The target is a peptidylprolyl isomerase from a flowering plant: MGVEKQVIRPGTGPKPTPGQTVTVHCTGYGKNGDLSEKFWSTKDPGQQPFSFQIGKGSVIKGWDEGVMGMQVAEVARLRVLFHQTLNPFQVYLVVLQLHI

The starting binder is a nanobody: QVQLVESGGGSVQAGGSLRLSCAASGKFSSFKAVGWFRQAPGKEREGVAALYTSFGETYYADSVKGRFTVSLDNAKNTVYLQMNSLKPEDTALYYCAAMKRFSPSWINPDTFDYWGQGTQVTVSA

The two are predicted to dock like this:
């Protein structure tokens, strides 16, 4: 199980520390294993930027680890692998823009 | 309007097992996630387990990991919580909940839009 990060646009400033509240914009891909299919975005109608306390295990797999390594204003693609299903590899692609 | 109804609660001795069921008036596959929460007297409602329907990923609170299993049977449109190796600390009112709008915060009850009335689980020493 793991998270791969690919920086799309470098950020500036500090990385978050465990326990901080971070706010992200995010678009999730990989609906039913199809990486061209969006399953969610903070920019969808009725959605807002998503805030969470990083490092607390309170969110889905890969976000604590992936966002911990991001700088403010960074845009990155996170590839998150799941292996707890009958199909041990489901990949979803999350494009994040970190705001602290 | 979606209605959720839990069943399968009851009394059991420590070390025993129970399986909770949750039925819905709408298809569970149309929700983003389904989850189980519990509340003991004098305590806050806490997340127990959740299943995200798009990827089939499951999440568990540390206190139940390895003992509880959440599953979804799409053919029967029923969510289950298998509870093994029960402890007196597991005594609580158990709620089924469904998430309509995606949130990565599986443990936060505020991200779940529909709630059942709860089923009591009592584990005696």
């Amino acid at each position: 199980m793991g998270v791969e990060k690919q920086v799309i646009r470098p950020g500036t400033g500090p990385k978050p520390t465990p326990g901080q509240t971070v706010t992200v914009h995010c678009t999730g891909y990989g609906k039913n294993g199809d990486l061209s299919e969006k399953f969610w975005s903070t920019k969808d109608p009725g959605q807002q930027p998503f805030s969470f306390q990083i490092g607390k295990g309170s969110v889905i797999k890969g976000w604590d680890e992936g966002v911990m390594g991001m700088q403010v204003a960074e845009v990155a693609r996170l590839r998150v692998l799941f292996h707890q299903t009958l199909n041990p590899f489901q990949v979803y692609l999350v494009v994040l823009q970190l705001h602290i | 309007q979606v209605q959720l109804v839990e069943s399968g609660g009851g009394s059991v001795q420590a070390g025993g097992s129970l399986r909770l069921s949750c039925a819905a008036s709408g298809k569970f596959s149309s929700f983003k996630a389904v989850g189980w929460f519990r509340q003991a007297p004098g305590k806050e409602r806490e997340g127990v387990a959740a299943l995200y329907t798009s990827f089939g990923e499951t999440y568990y609170a540390d206190s139940v990991k390895g003992r509880f299993t959440v599953s979804l049977d799409n053919a029967k449109n029923t969510v289950y919580l298998q509870m093994n190796s029960l402890k007196p600390e597991d005594t609580a009112l158990y709620y089924c909940a469904a998430m309509k709008r995606f949130s990565p915060s599986w443990i936060n009850p505020d991200t779940f839009d529909y709630w059942g009335q709860g089923t009591q689980v009592t584990v005696s020493a």

The site combines the target's aromatic F39, W40, F50 and W63 with its loop from G57 to K61 and a flank that includes K31, N32, F82, N87 and F89. The nanobody reaches it through CDR2 and CDR3. Numbering is sequential along each chain, not by an antibody scheme, and residues are the binder's unless assigned to the target. Every complex here is modeled, and every outcome is predicted rather than measured.

Step 1 makes F55→R, E57→S, F102→Y and S105→A. F55 rests on target F39, E57 on target F82, F102 on target F39 and W40, and S105 on target F50. Relative to the start, these mutations make a poorer predicted binder. No reliable pose emerges; putting a charge against an aromatic surface may contribute.

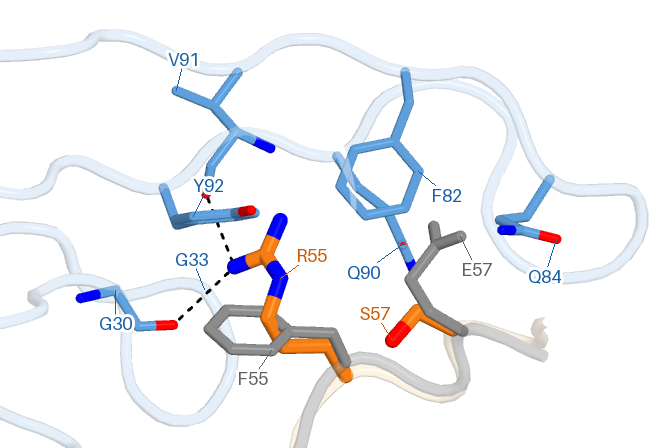
F55→R and E57→S near target F82 and Q84, with old side chains gray, new ones orange and target residues blue. Throughout, dashed lines are the polar contacts of just the one model drawn; the text follows the consensus of the predictions, so the two can differ.

Step 2 makes G56→R and I107→N. G56 grazes target T85, and I107 lies against target S58. Predicted binding improves greatly, and this becomes the best design so far. R56 only brushes target Q84 and T85, while N107 stays on target S58. An amide may suit that polar serine better than a hydrocarbon does, but these contacts hardly explain so large a gain.

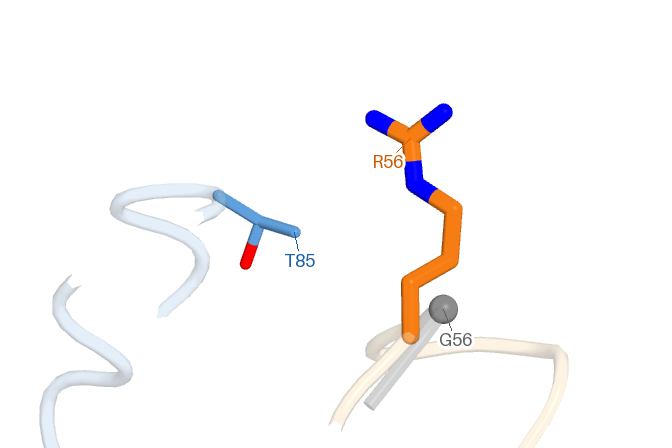
G56→R beside target T85.

Step 3 makes F55→Y and W106→K. F55 now sits on target I60 and F82, while W106 covers target S58 and V59 and hydrogen-bonds to the backbone of target G57 and S58. The outcome is a large predicted loss of binding. Y55 shifts to target F39, F82 and F89. K106 reaches target I60 but lacks the bond to target G57, and S105 and N107 lose their packing. A loosened CDR3 may outweigh new contacts elsewhere.

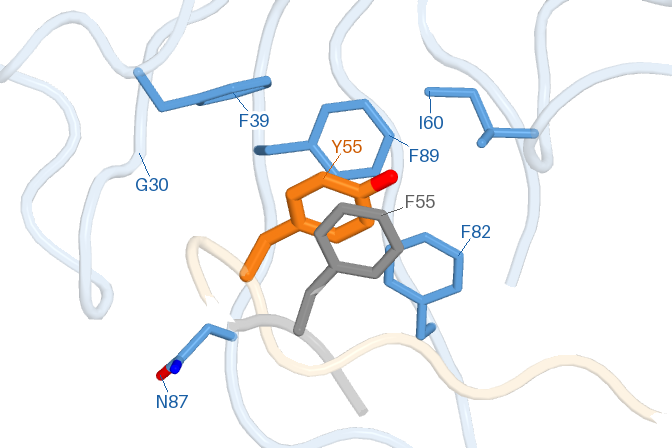
F55→Y among target F39, I60, F82 and F89.

Step 4 makes E57→S and N107→D, at residues touching target F82 and S58, respectively. With both, binding is expected to improve, and they are carried forward. Each keeps its partner. F55 leaves target F82, but backbone hydrogen bonds form from S54 to target N32 and N87, and from F55 to target N87. The smaller serine may let CDR2 settle closer, though neither mutation is tested alone.

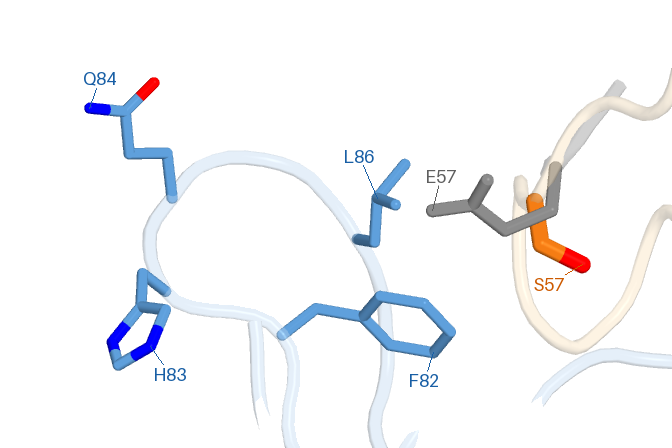
E57→S near target F82 and L86.

Step 5 makes T53→Y, S57→I, P104→H and D107→Y. T53 skims target N32, S57 meets target F82, D107 meets target S58, and P104 nests among target W40, F50, I60 and W63. Modeled engagement wanes sharply. The variant has no dependable pose, possibly because histidine is too large and polar for the proline's pocket.

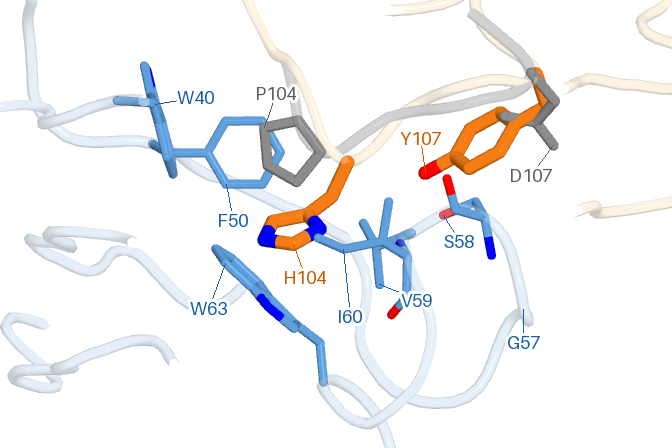
P104→H and D107→Y, laid onto the earlier pose, near target W40, S58 and W63.

Step 6 makes F55→M, R56→M, Y59→F and W106→E. F55 lies on target F39 and F89, R56 grazes target T85 to N87, Y59 contacts target I60 and K61, and W106 holds target G57 to V59. Relative to the best design so far, this is a far poorer predicted binder. Its placement is uncertain. The lost tyrosine hydroxyl and indole probably both supply hydrogen bonds to the target's backbone.

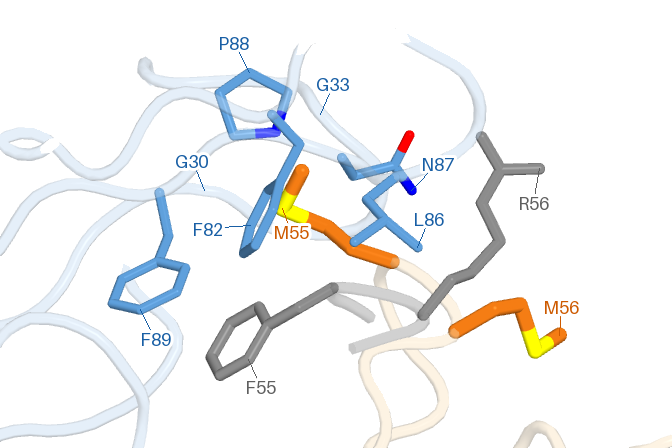
F55→M and R56→M, laid onto the earlier pose, near target F82, N87 and F89.

Step 7 makes S54→N and R56→D. S54 touches target K31 and bonds to target N32 and N87, while R56 sits at the rim. Predicted binding is essentially unaffected, so the step 4 design stays. N54 keeps its contacts with target K31 and N32 but not the bond to target N87. D56 remains peripheral, which may explain why reversing the charge matters little.

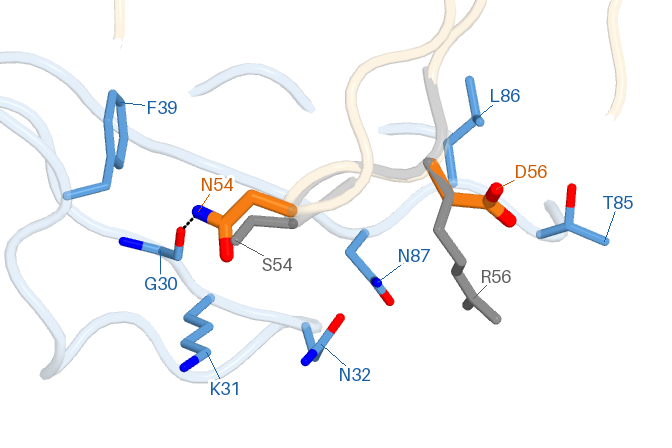
S54→N and R56→D near target K31, N32 and N87.

Step 8 pairs R56→D, at the rim, with D107→P, where aspartate lies against target S58. The computed outcome is a large loss of binding. Neither new residue holds a contact, and hydrogen bonds to target N87 and G57 disappear. Since D56 is tolerated in step 7, proline is the likelier cause, perhaps by distorting the backbone beside W106.

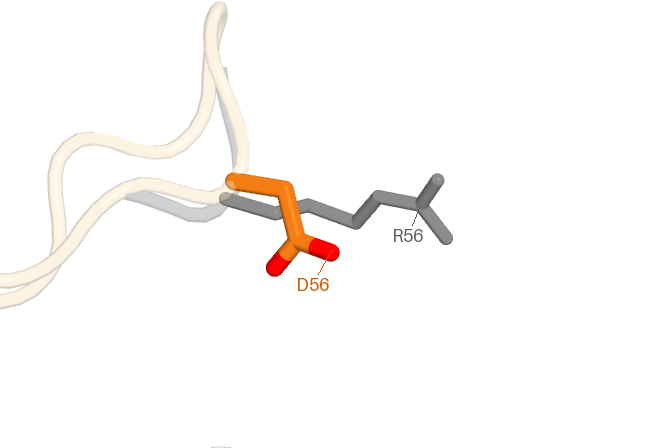
R56→D, with the old binder laid onto the new pose and no target residue close enough to draw.

Step 9 makes F55→M, Y59→E, F102→I and P104→L. Together the old rings cover target F39, W40, F50, I60, K61, W63 and F89. Binding is expected to be severely compromised. No convincing pose is found, which suggests that flexible chains cannot stand in for this set of rings.

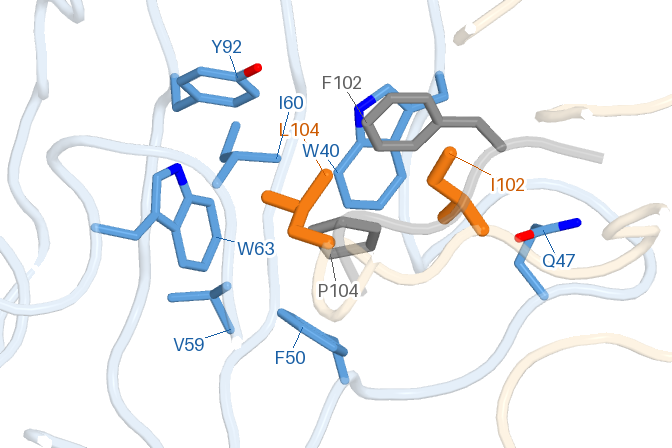
P104→L and F102→I near target W40, F50 and W63.

Step 10 makes Y59→V and D107→L. Y59 lies across target I60 and K61, bonding to the latter's backbone, and D107 touches target S58. Predicted engagement falls steeply. Neither replacement keeps a steady contact, Y52 leaves target I60, and S54 and W106 lose hydrogen bonds. Valine probably lacks the reach, while leucine may suit its polar neighbor poorly.

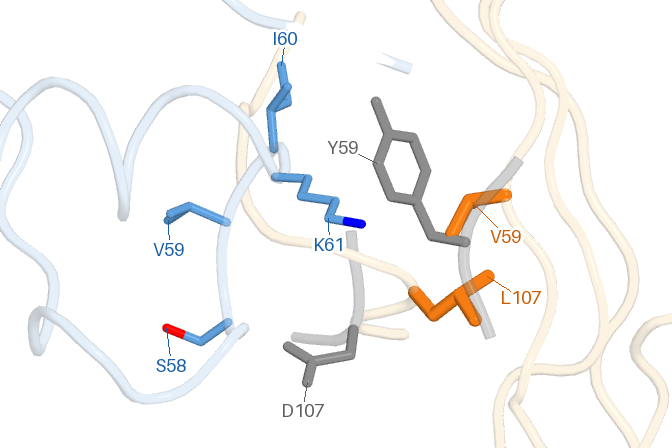
Y59→V and D107→L along target S58 to K61.

Step 11 makes Y59→V, F102→L, S105→N and W106→L. Y59 and W106 grip the target's G57 to K61 loop, F102 covers target F39 and W40, and S105 skims target F50, S58 and V59. Against the best design so far, the variant is a much weaker predicted binder. It cannot be placed reliably, plausibly because aromatic packing and hydrogen bonding are removed together.

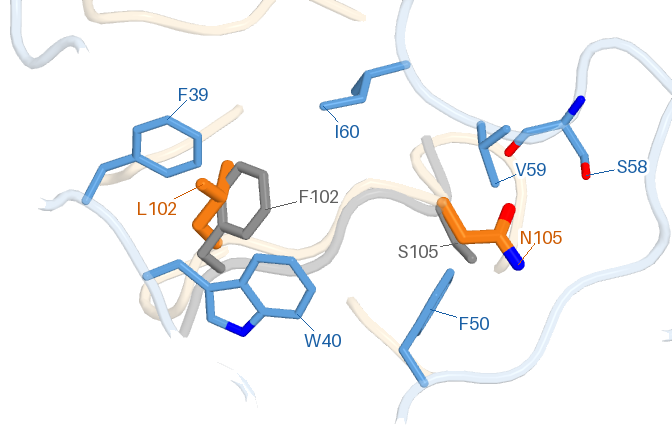
F102→L and S105→N, laid onto the earlier pose, near target F39, W40 and F50.

Step 12 makes F102→L and P104→S. Both old residues touch target W40, and P104 also pairs its backbone with that of target I60. Modeled binding suffers badly. The pose is unresolved; serine would likely underfill the hydrophobic pocket and relax the loop, while leucine offers no flat aromatic face.

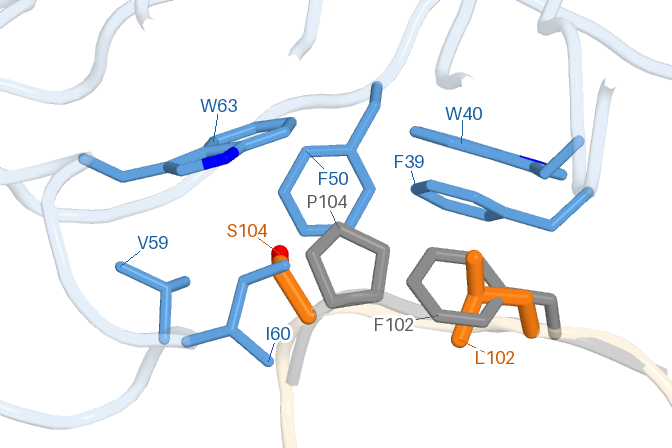
P104→S and F102→L, laid onto the earlier pose, near target W40, I60 and W63.

Step 13 makes F55→L and F102→M. Both rings touch target F39, with F55 also on target F89 and F102 on target W40. The result is a large drop in predicted binding. L55 retains target F39 but loses target F89 and the bond to target N87. M102 keeps its partners and adds a backbone bond to target W40. Hydrophobicity alone seems insufficient, with the visible losses at position 55.

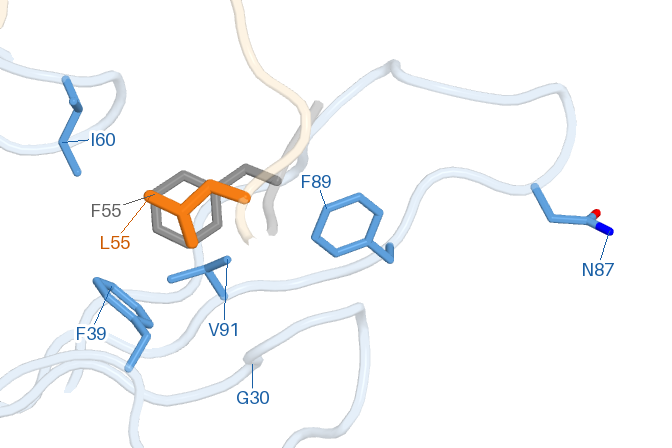
F55→L near target F39, N87 and F89.

Step 14 makes R56→T and S105→F. R56 lightly touches target T85 to N87, and S105 brushes target F50, S58 and V59. Binding is expected to be heavily impaired. There is no trustworthy pose. Because position 56 accepts quite different residues, crowding by the new ring at 105 is the likelier explanation.

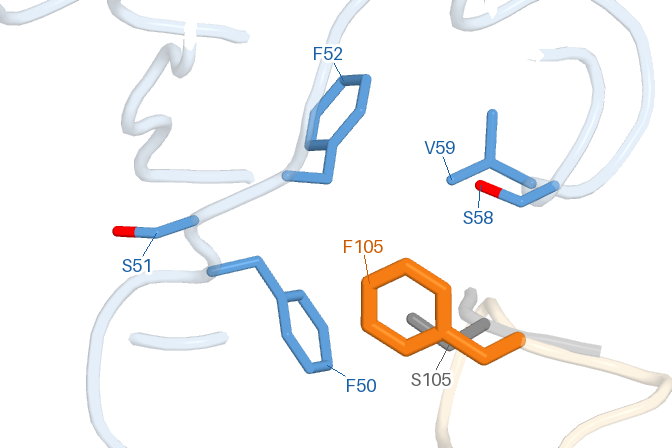
S105→F near target F50, S58 and V59.

Step 15 makes Y52→R and F55→Y. Y52 rests on target I60, and F55 on target F39 and F89. Computed engagement wanes. R52 scarcely reaches target I60, Y55 moves to target F82, and CDR2 loses its bonds to target N32 and N87. A new bond from T58 to target K61 apparently does not make up for this.

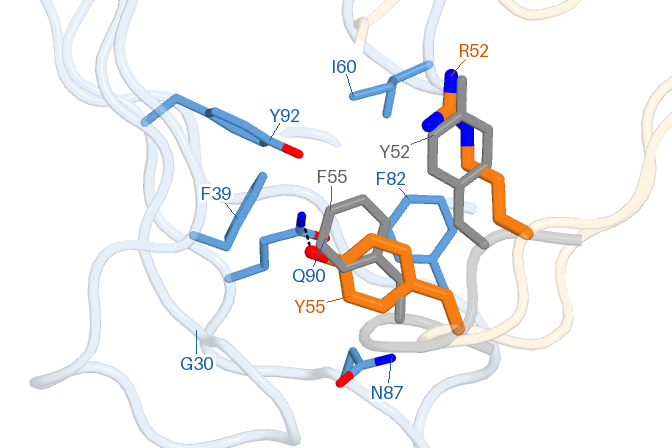
F55→Y and Y52→R near target F39, I60 and F82.

Step 16 makes S30→N, S54→L, R56→G and D107→N. S30, in CDR1, has no lasting contact, S54 lies against target K31, R56 grazes target T85 to N87, and D107 meets target S58. Relative to the best design so far, the mutations make a better predicted binder and are kept. L54 adds packing on target F39 while preserving its backbone bonds. F55 regains target F82, though P104 stops packing against target I60. N30 stays clear, G56 skims target L86, and N107 remains on target S58. Leucine's added hydrophobic contact is a plausible contributor, but it is not isolated.

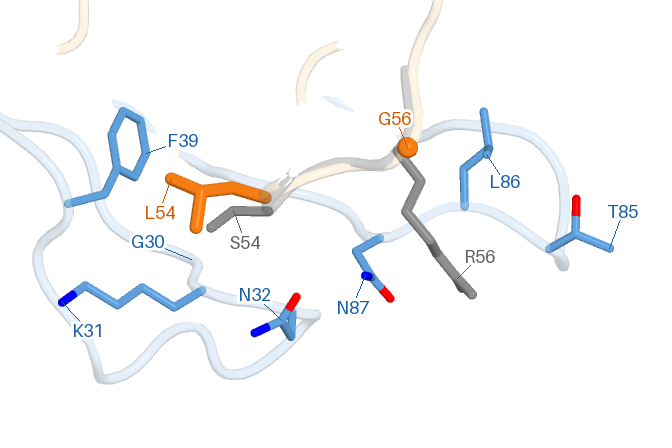
S54→L and R56→G near target K31, F39 and L86.

The step 16 design is the best overall and is predicted to bind far better than the start. It carries S30→N, S54→L, E57→S and I107→N, with position 56 back to glycine: QVQLVESGGGSVQAGGSLRLSCAASGKFSNFKAVGWFRQAPGKEREGVAALYTLFGSTYYADSVKGRFTVSLDNAKNTVYLQMNSLKPEDTALYYCAAMKRFSPSWNNPDTFDYWGQGTQVTVSA

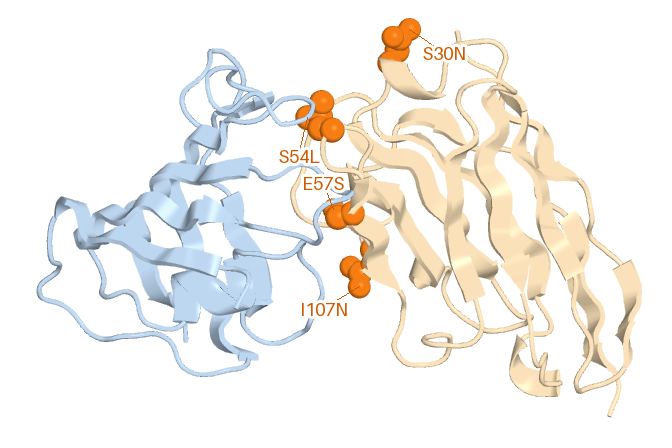
The final complex, with the target pale blue, the binder pale orange and side chains that differ from the start as orange spheres.

The predictions favor a binder that keeps its rings against this target, although mutations always come in groups, so individual roles are inferred. In CDR3, that means F102 on target F39 and W40, compact P104 among target W40, F50 and W63, and W106 along target G57 to V59. In CDR2, it means Y52 and Y59 around target I60 and K61, and F55 among target F39, F82 and F89, with backbone bonds from positions 54 and 55 holding the flank.

Around that core, they favor leucine at 54, small serines at 57 and 105, and asparagine or aspartate at 107, while 56 is permissive. They disfavor trading the core rings for aliphatic or charged chains, even tyrosine at 55, added bulk at 104 or 105, and proline or large hydrophobic residues at 107.